The target is an HTH HARE-type domain-containing protein from Rubrobacteraceae.

Target sequence: MDFKTAARLVLEEVGHPLHYGDITEIALESGYLKSAGRTPHNTMRARLSVDVRDNEESPFRQTAPGVYGLKEGGP

Starting antibody Fv, numbered sequentially along each chain: VH: EVQLVQSGAEVKKPGASVKVSCKASGYNITYFQMHWVRQAPGQGLEWIGGIYALSGKTIYRRKFQGRVTMTADTSTSTVYMELSSLRSEDTAVYYCARSLGFSLAYWGQGTLVTVSS VL: DVQVTQSPSSLSASVGDRVTITCRSSQSLLYSKDFSLLSWYLHKPGKAPQLLIYEGSFRFSGVPDRFSGSGSGTDFTLTISSLQPEDFATYYCMQSKEDPLTFGQGTKVEIK

Backbone model:
């Protein structure tokens, strides 16, 4: 599955904001991500930061540098 | 709030083993790595290793490979570090620390392990 | 192993002073254009270490804004803009780009 879908599933399961590195590790351990490319943690950061910045309908919010959660009320 | 509470101080003889516990509260330990760091008297901080509590997968610093075992018990939210074949230079305060991404954000209070002959 | 070396090893300062501590890595810690995998910790005897700065420059929750981190790649600086009584401690940098995680040797900040 893609990085944003994996992040959403992880954040739904955990129920609170996470650092993008932790989101990536949980997604890999859960089998939501296969190791796609050399830098999955940096890819996750890029996908989340761009979505929060550019997508008015993003289900994500940034709560601190590198830390992402779901918007209250969810998708 | 995240809290890490470690077991009490230990006095051991050379050649013995010690097992330090780190009980976590305020979060689910399966979501984060737990690291162990020590400080010998008059020395700096030294990373020992870490464990992914969900899988039980461990990474140990090379100098401790073969002497250290880290385990997790998710039913009690507790992580353990056991260090065997103790030497006097293993006298230190041992800390557990939970990750925040690539950093160590939450720390236990420390456990003094004294190895004396 | 990646080595990180702090400078100075110790310093004496007064309340209100600006303090700078440097950390140099034997390898680049760049993870992306915007940050490096270097964190700063404060440690007082008898207390647990406390995270101050993560990823080179980001202040951890609850850390006063007098603490700032700067630098990238191999050269990093922790700055305390106006030293407070509670800031007399030993400070450590740590790299987390490569296993094993490695700390600097520490910088002891003492009252003058």
């Amino acid at each position: 599955m893609d990085f944003k879908t994996a992040a959403r599933l992880v954040l739904e399961e955990v129920g609170h904001p996470l650092h993008y590195g932790d989101i990536t590790e949980i997604a890999l351990e859960s089998g939501y991500l296969k190791s796609a490319g050399r830098t999955p943690h940096n890819t996750m950061r890029a996908r989340l930061s761009v979505d929060v910045r550019d997508n008015e309908e993003s289900p994500f919010r940034q709560t601190a540098p590198g830390v992402y959660g779901l918007k209250e009320g969810g998708p | 709030e995240v809290q890490l509470v470690q077991s009490g101080a230990e006095v051991k003889k050379p050649g013995a083993s010690v097992k330090v516990s780190c009980k976590a509260s305020g979060y689910n330990i399966t979501y984060f790595q737990m690291h162990w760091v020590r400080q010998a008297p008059g020395q700096g901080l030294e990373w020992i290793g870490g464990i992914y509590a969900l899988s039980g997968k461990t990474i140990y610093r090379r100098k401790f490979q073969g002497r250290v075992t880290m385990t997790a018990d998710t039913s009690t939210s507790t992580v353990y570090m056991e260090l065997s074949s103790l030497r006097s230079e293993d006298t230190a305060v041992y800390y557990c620390a939970r990750s925040l991404g690539f950093s160590l954000a939450y720390w236990g209070q420390g456990t003094l392990v004294t190895v004396s002959s | 192993d990646v080595q990180v070396t702090q400078s100075p090893s110790s310093l004496s300062a007064s309340v209100g002073d600006r303090v700078t501590i440097t950390c140099r890595s034997s390898q680049s810690l760049l993870y992306s254009k915007d940050f490096s995998l270097l964190s700063w910790y404060l440690h007082k005897p008898g207390k647990a270490p406390q995270l101050l700065i993560y990823e080179g420059s980001f202040r951890f929750s609850g850390v006063p804004d007098r603490f700032s981190g700067s630098g990238s790649g191999t050269d990093f600086t922790l700055t305390i803009s106006s030293l407070q009584p509670e800031d007399f401690a030993t400070y450590y940098c740590m790299q987390s780009k490569e296993d094993p995680l490695t700390f600097g040797q520490g910088t002891k900040v003492e009252i003058k």

All structures and outcomes here are computed predictions, with nothing measured in a lab.

## Candidate 1

The substitutions are VH Phe32 to Leu, VH Ser55 to Tyr and VL Tyr54 to Met. In the starting design, Phe32 in CDR-H1 rests on target Leu18 and Asp22, and Ser55 in CDR-H2 grazes target Glu29. Framework Tyr54 lies against target Pro65 and hydrogen-bonds to its backbone.

Together they are predicted to hurt binding, so the start remains the running best. Leu32 keeps both contacts and Tyr55 bonds to the Glu29 backbone, but Met54 hardly reaches Pro65, and VL Phe58 loses it. The loosened hold on that target loop may outweigh the gains.

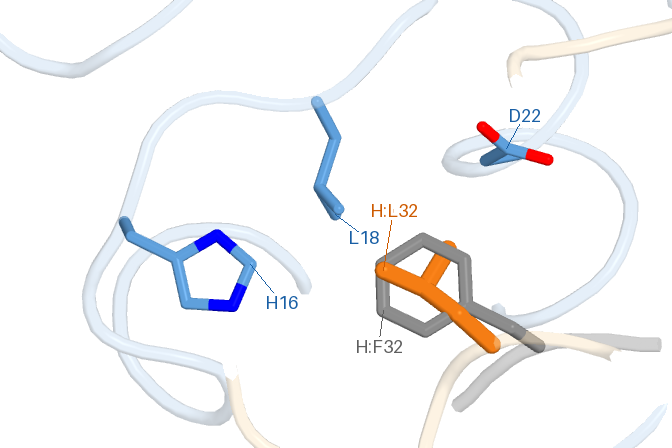
VH Phe32 to Leu, with the old side chain gray, the new one orange, and target His16, Leu18 and Asp22 blue. In every panel, a dashed line is a polar contact in that particular model; the text goes by what most predictions agree on, which may be fewer bonds.

## Candidate 2

VH Tyr31 to Arg comes with VL Phe35 to Pro. Tyr31 in CDR-H1 covers target Val14 and Ile26 and bonds to the Glu13 backbone, while Phe35 in CDR-L1 contacts target Tyr20 and Arg45.

The predicted effect: a large impairment. Arg31 keeps Ile26, forms a salt bridge with Glu13 and bonds to target Ser30, but leaves Val14. Pro35 retains only Arg45. Lost aromatic packing or a proline-distorted loop could be responsible.

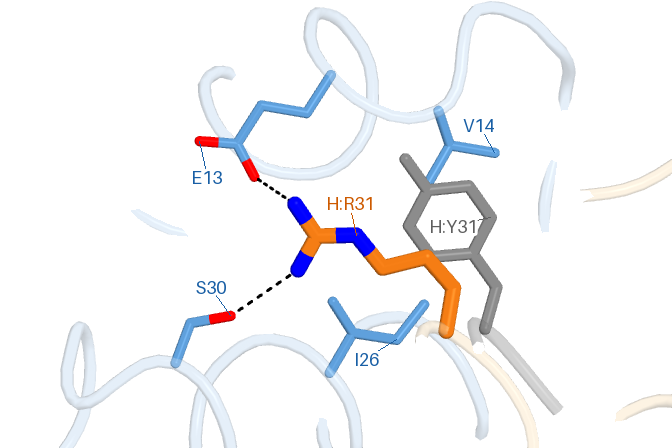
VH Tyr31 to Arg beside target Glu13, Val14, Ile26 and Ser30.

## Candidate 3

This candidate pairs VH Phe32 to Asn with VL Ser32 to Leu. The phenylalanine sits on target Leu18 and Asp22, and the serine brushes target Asn42 and Arg45.

In the prediction, this mutant looks like a long step backward. VH Asn32 hydrogen-bonds to Asp22 but gives up Leu18, while VL Leu32 meets target Thr39 and Asn42. A small amide is probably a poor substitute for a ring covering leucine.

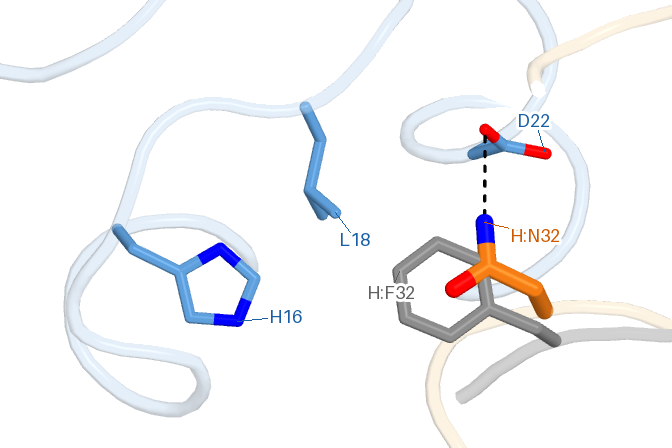
VH Phe32 to Asn beside target His16, Leu18 and Asp22.

## Candidate 4

VH Thr30 to Ile in CDR-H1 accompanies VL Glu98 to Gln in CDR-L3. Neither original residue touches the target consistently.

This variant is the stronger predicted binder and becomes the running best. The new residues make no steady contact either, but VH Tyr52 gains a bond to the target Ile26 backbone and packing against target Glu29. An indirect effect through loop shape or charge is possible, though the contacts do not establish one.

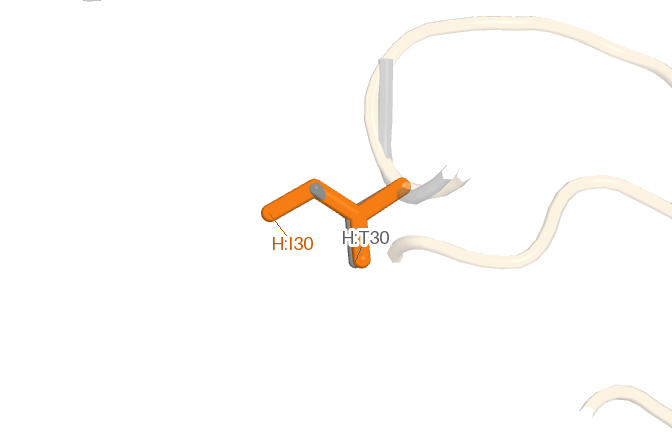
VH Thr30 to Ile, with no target residue near enough to draw.

## Candidate 5

Consider VH Gln33 to Arg with VL Tyr54 to Phe. Gln33 just reaches target Glu25, and Tyr54 holds target Pro65 through packing and a backbone hydrogen bond.

The pair is predicted to hurt binding badly. Arg33 gains a salt bridge to Glu25, but Phe54, lacking the hydroxyl, loses its bond and most contact with Pro65. VH Tyr52 also loses its bond to target Ile26. The new charge pair apparently cannot compensate.

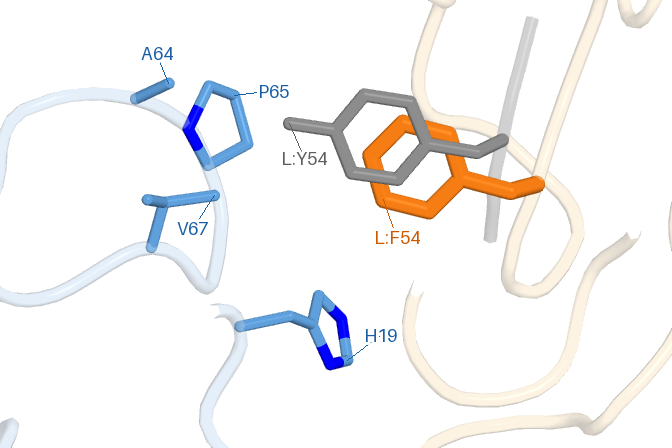
VL Tyr54 to Phe near target His19, Ala64, Pro65 and Val67.

## Candidate 6

Both substitutions are in VL: Tyr31 to Arg and Phe58 to Gly. Tyr31 in CDR-L1 leans on target His41 and Asn42, and Phe58 in CDR-L2 on target Pro65.

The computed verdict: probable impairment. Arg31 keeps only Asn42, and Gly58 scarcely meets Pro65. Removing two rings likely leaves less of the target covered, though their separate costs are unknown.

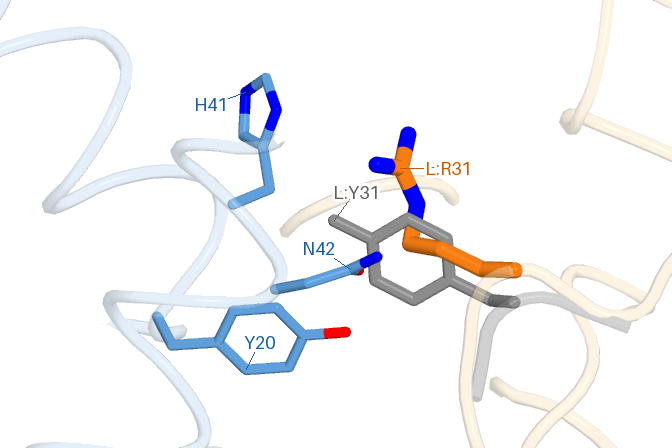
VL Tyr31 to Arg near target Tyr20, His41 and Asn42.

## Candidate 7

VH Gly101 to Arg and VH Phe102 to Tyr alter CDR-H3. The Gly101 backbone bonds to target Asp22, and Phe102 nestles among target His19, Tyr20, Gly21 and His41.

Frankly, the modelled mutant looks like a major setback. The antibody adopts a different pose, with both new residues bonding to target Glu13 and Arg101 lying against target Ser30 and Tyr32. The original site may lack room for the added bulk.

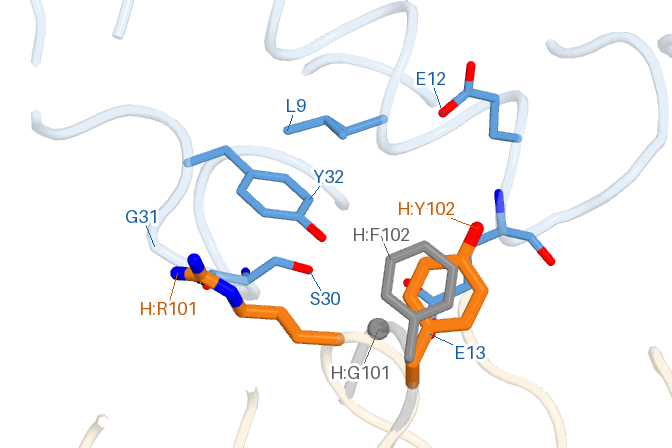
VH Gly101 to Arg and Phe102 to Tyr, with the old binder laid onto the new pose near target Glu13, Ser30 and Tyr32.

## Candidate 8

VH Phe32 to Ser is combined with VH Gly101 to Ile. In the running best, Phe32 touches target His16, Leu18 and Asp22, and Gly101 makes its backbone bond to Asp22.

This variant is expected to be a much weaker binder. No reliable pose emerges, so its contacts cannot be read. Losing the ring and crowding the glycine position are both plausible causes.

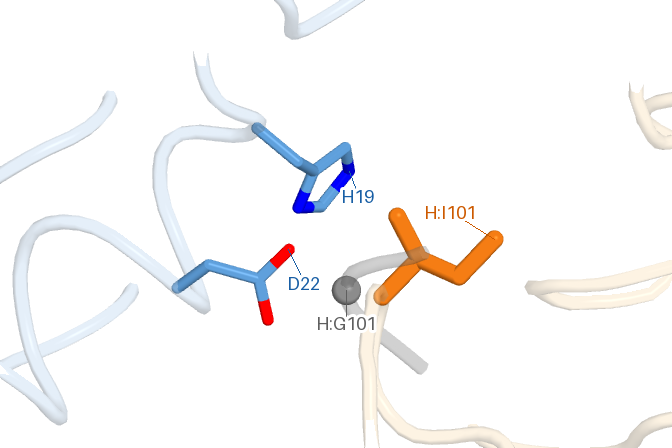
VH Gly101 to Ile with target His19 and Asp22.

## Candidate 9

Take VL Tyr31 to Leu with VL Glu55 to Asp. Tyr31 contacts target His41 and Asn42, while Glu55 in CDR-L2 bonds to target His19 and rests against target Tyr20.

The pair is predicted to help binding and is carried forward. Leu31 now sits against Tyr20 and Asn42, Asp55 bonds to both His19 and Tyr20, and VL Tyr54 gains contact with His19. Closer engagement of these target residues may explain the gain, with neither substitution isolated.

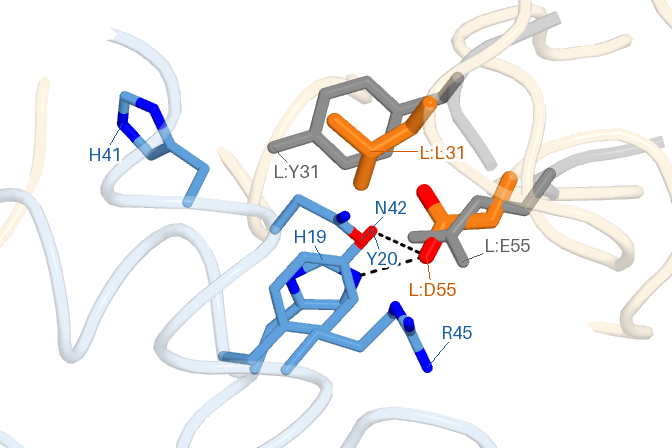
VL Tyr31 to Leu and Glu55 to Asp among target His19, Tyr20, His41, Asn42 and Arg45.

## Candidate 10

VH Phe32 to Arg joins VL Tyr54 to Trp. Phe32 covers target His16, Leu18 and Asp22. Tyr54 touches target His19 and Pro65, bonding to the latter's backbone.

The predicted result: severe impairment. Arg32 trades its packing for a salt bridge with Asp22, and Trp54 keeps only His19. This suggests that charge cannot replace the nonpolar cover, or that a bigger ring cannot replace the hydroxyl, or both.

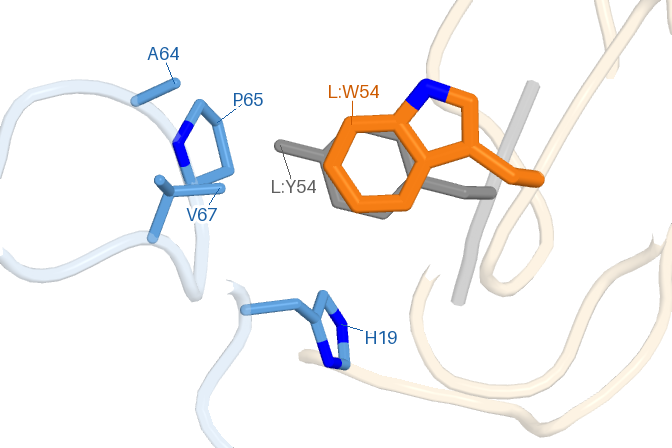
VL Tyr54 to Trp near target His19, Ala64, Pro65 and Val67.

## Candidate 11

VH Tyr31 to Arg returns, now with VH Phe102 to Ile. Tyr31 lies across target Glu13, Val14 and Ile26, and Phe102 against target His19, Tyr20, Gly21 and His41.

As modelled, this mutant looks far worse than the running best. Arg31 again pairs with Glu13 and abandons Val14, while Ile102 makes no lasting contact. The shorter, branched side chain probably cannot fill the ring's place, although Arg31 may share the blame.

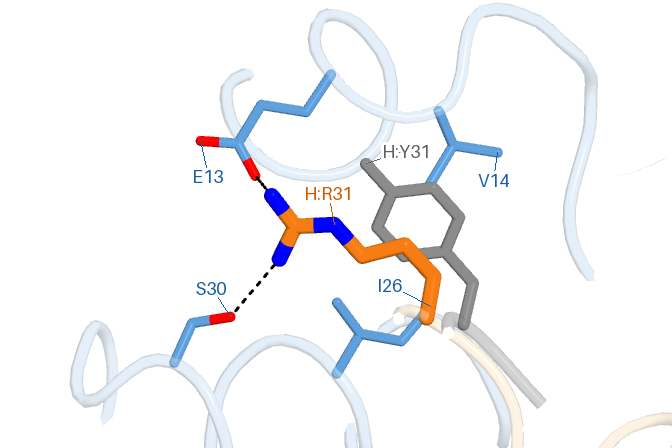
VH Tyr31 to Arg with target Glu13, Val14, Ile26 and Ser30.

## Candidate 12

The substitutions are VH Tyr52 to Phe, VH Ser99 to Asn and VL Asp55 to Glu, a reversion. Tyr52 in CDR-H2 touches target Glu29, Ser99 in CDR-H3 skims target Asp22, and Asp55 bonds to target His19 and Tyr20.

This variant is the stronger binder by prediction and becomes the running best. Phe52 settles on target Glu25 and Ile26, Asn99 hydrogen-bonds to Asp22, and Glu55 keeps both bonds while adding packing against Tyr20. VH Leu54 also reaches Ile26. A better fit along the helix bearing Asp22 and Ile26 is a likely contributor.

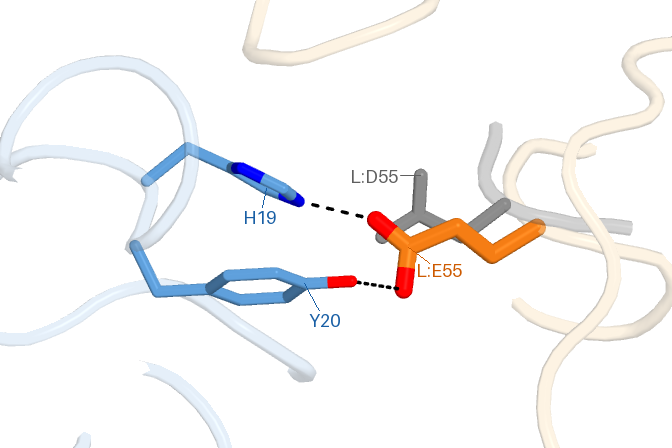
VL Asp55 to Glu beside target His19 and Tyr20.

## Candidate 13

Consider VH Asn99 to His with VL Phe58 to Leu. Asn99 bonds to target Asp22, and Phe58 rests on target Pro65.

The pair is predicted to hurt binding. Both new residues keep those interactions, and VH Lys57 even gains a salt bridge with target Glu29, so the contacts do not explain the decline.

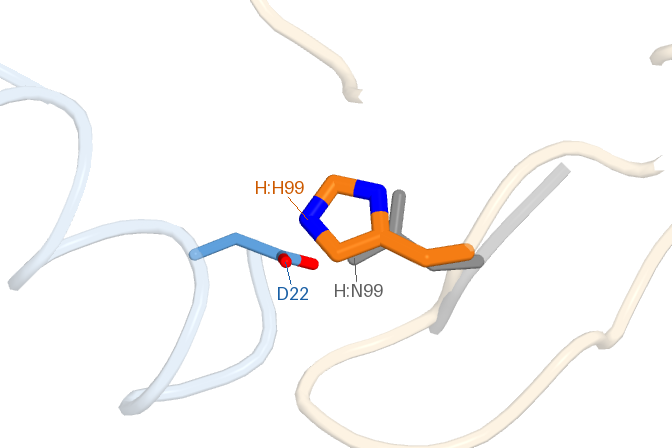
VH Asn99 to His beside target Asp22.

## Candidate 14

This candidate combines VH Tyr31 to Gln, VH Phe52 to Leu and VL Tyr54 to Phe. On the target, Tyr31 engages Glu13, Val14 and Ile26, Phe52 covers Glu25 and Ile26, and Tyr54 holds Pro65.

The computed outcome: probable impairment. Gln31 keeps Val14 and bonds to target His16, Leu52 shifts to target Glu29, and Phe54 again only grazes Pro65. Reduced cover on Ile26 and the missing bond to Pro65 may both matter.

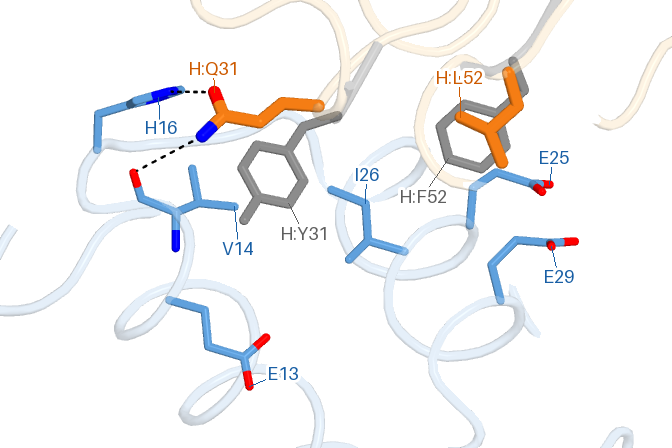
VH Tyr31 to Gln and Phe52 to Leu near target Glu13, Val14, His16, Glu25, Ile26 and Glu29.

## Candidate 15

VH Ser55 to Ala comes with VL Leu31 to Phe and VL Gln98 to Glu. Ser55 touches target Glu29, Leu31 meets target Tyr20 and Asn42, and Gln98 has no steady partner.

In the prediction, this mutant looks like a wash, and the running best stands. Ala55 keeps Glu29, Phe31 adds target His41 and a backbone bond to Asn42, and Glu98 stays unengaged. VH Phe52 loses target Ile26, so gains and losses may cancel.

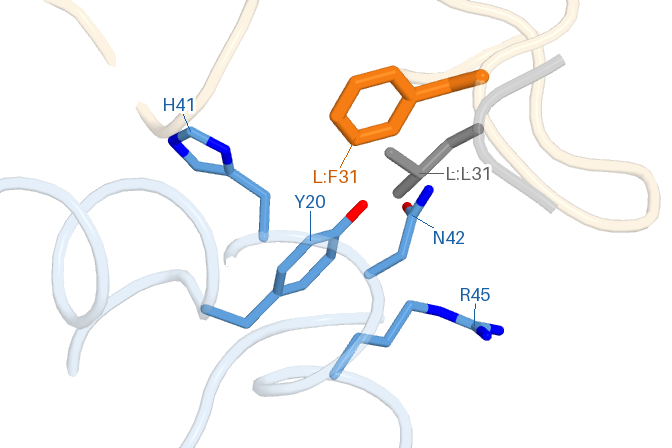
VL Leu31 to Phe among target Tyr20, His41, Asn42 and Arg45.

## The resulting design

Candidate 12 is the overall best, with much better predicted binding than the start. It carries VH Thr30 to Ile, Tyr52 to Phe and Ser99 to Asn, plus VL Tyr31 to Leu and Glu98 to Gln.

Its sequence: VH: EVQLVQSGAEVKKPGASVKVSCKASGYNIIYFQMHWVRQAPGQGLEWIGGIFALSGKTIYRRKFQGRVTMTADTSTSTVYMELSSLRSEDTAVYYCARNLGFSLAYWGQGTLVTVSS VL: DVQVTQSPSSLSASVGDRVTITCRSSQSLLLSKDFSLLSWYLHKPGKAPQLLIYEGSFRFSGVPDRFSGSGSGTDFTLTISSLQPEDFATYYCMQSKQDPLTFGQGTKVEIK

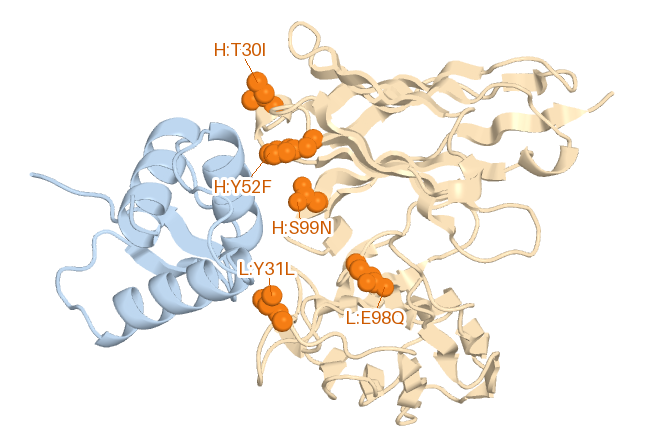
The whole final complex, with the target pale blue, the binder pale orange and side chains that differ from the start as orange spheres.

## What the target wants

Because substitutions always come in groups, preferences at single positions are inferences. At the center, the predictions favor a compact VH Gly101 and a hydrogen-bonding VH Asn99 at target Asp22, with the VH Phe102 ring against target His19, Tyr20, Gly21 and His41. They also favor aromatic cover from VH Tyr31, Phe32 and Phe52 over target Val14, Leu18 and Ile26.

In VL, they favor Tyr54, with its hydroxyl, and Phe58 at target Pro65, and an acidic residue at position 55 for target His19 and Tyr20. A nonpolar Leu or Phe appears to suit VL position 31.

The predictions argue against enlarging VH Gly101, stripping the interface rings at VH 31, 32 and 102 or VL 35 and 58, and replacing VL Tyr54. Arginine also looks a poor bet, however inviting the acidic target surface seems: every candidate that adds one fares worse, even with a new salt bridge to target Glu13, Asp22 or Glu25.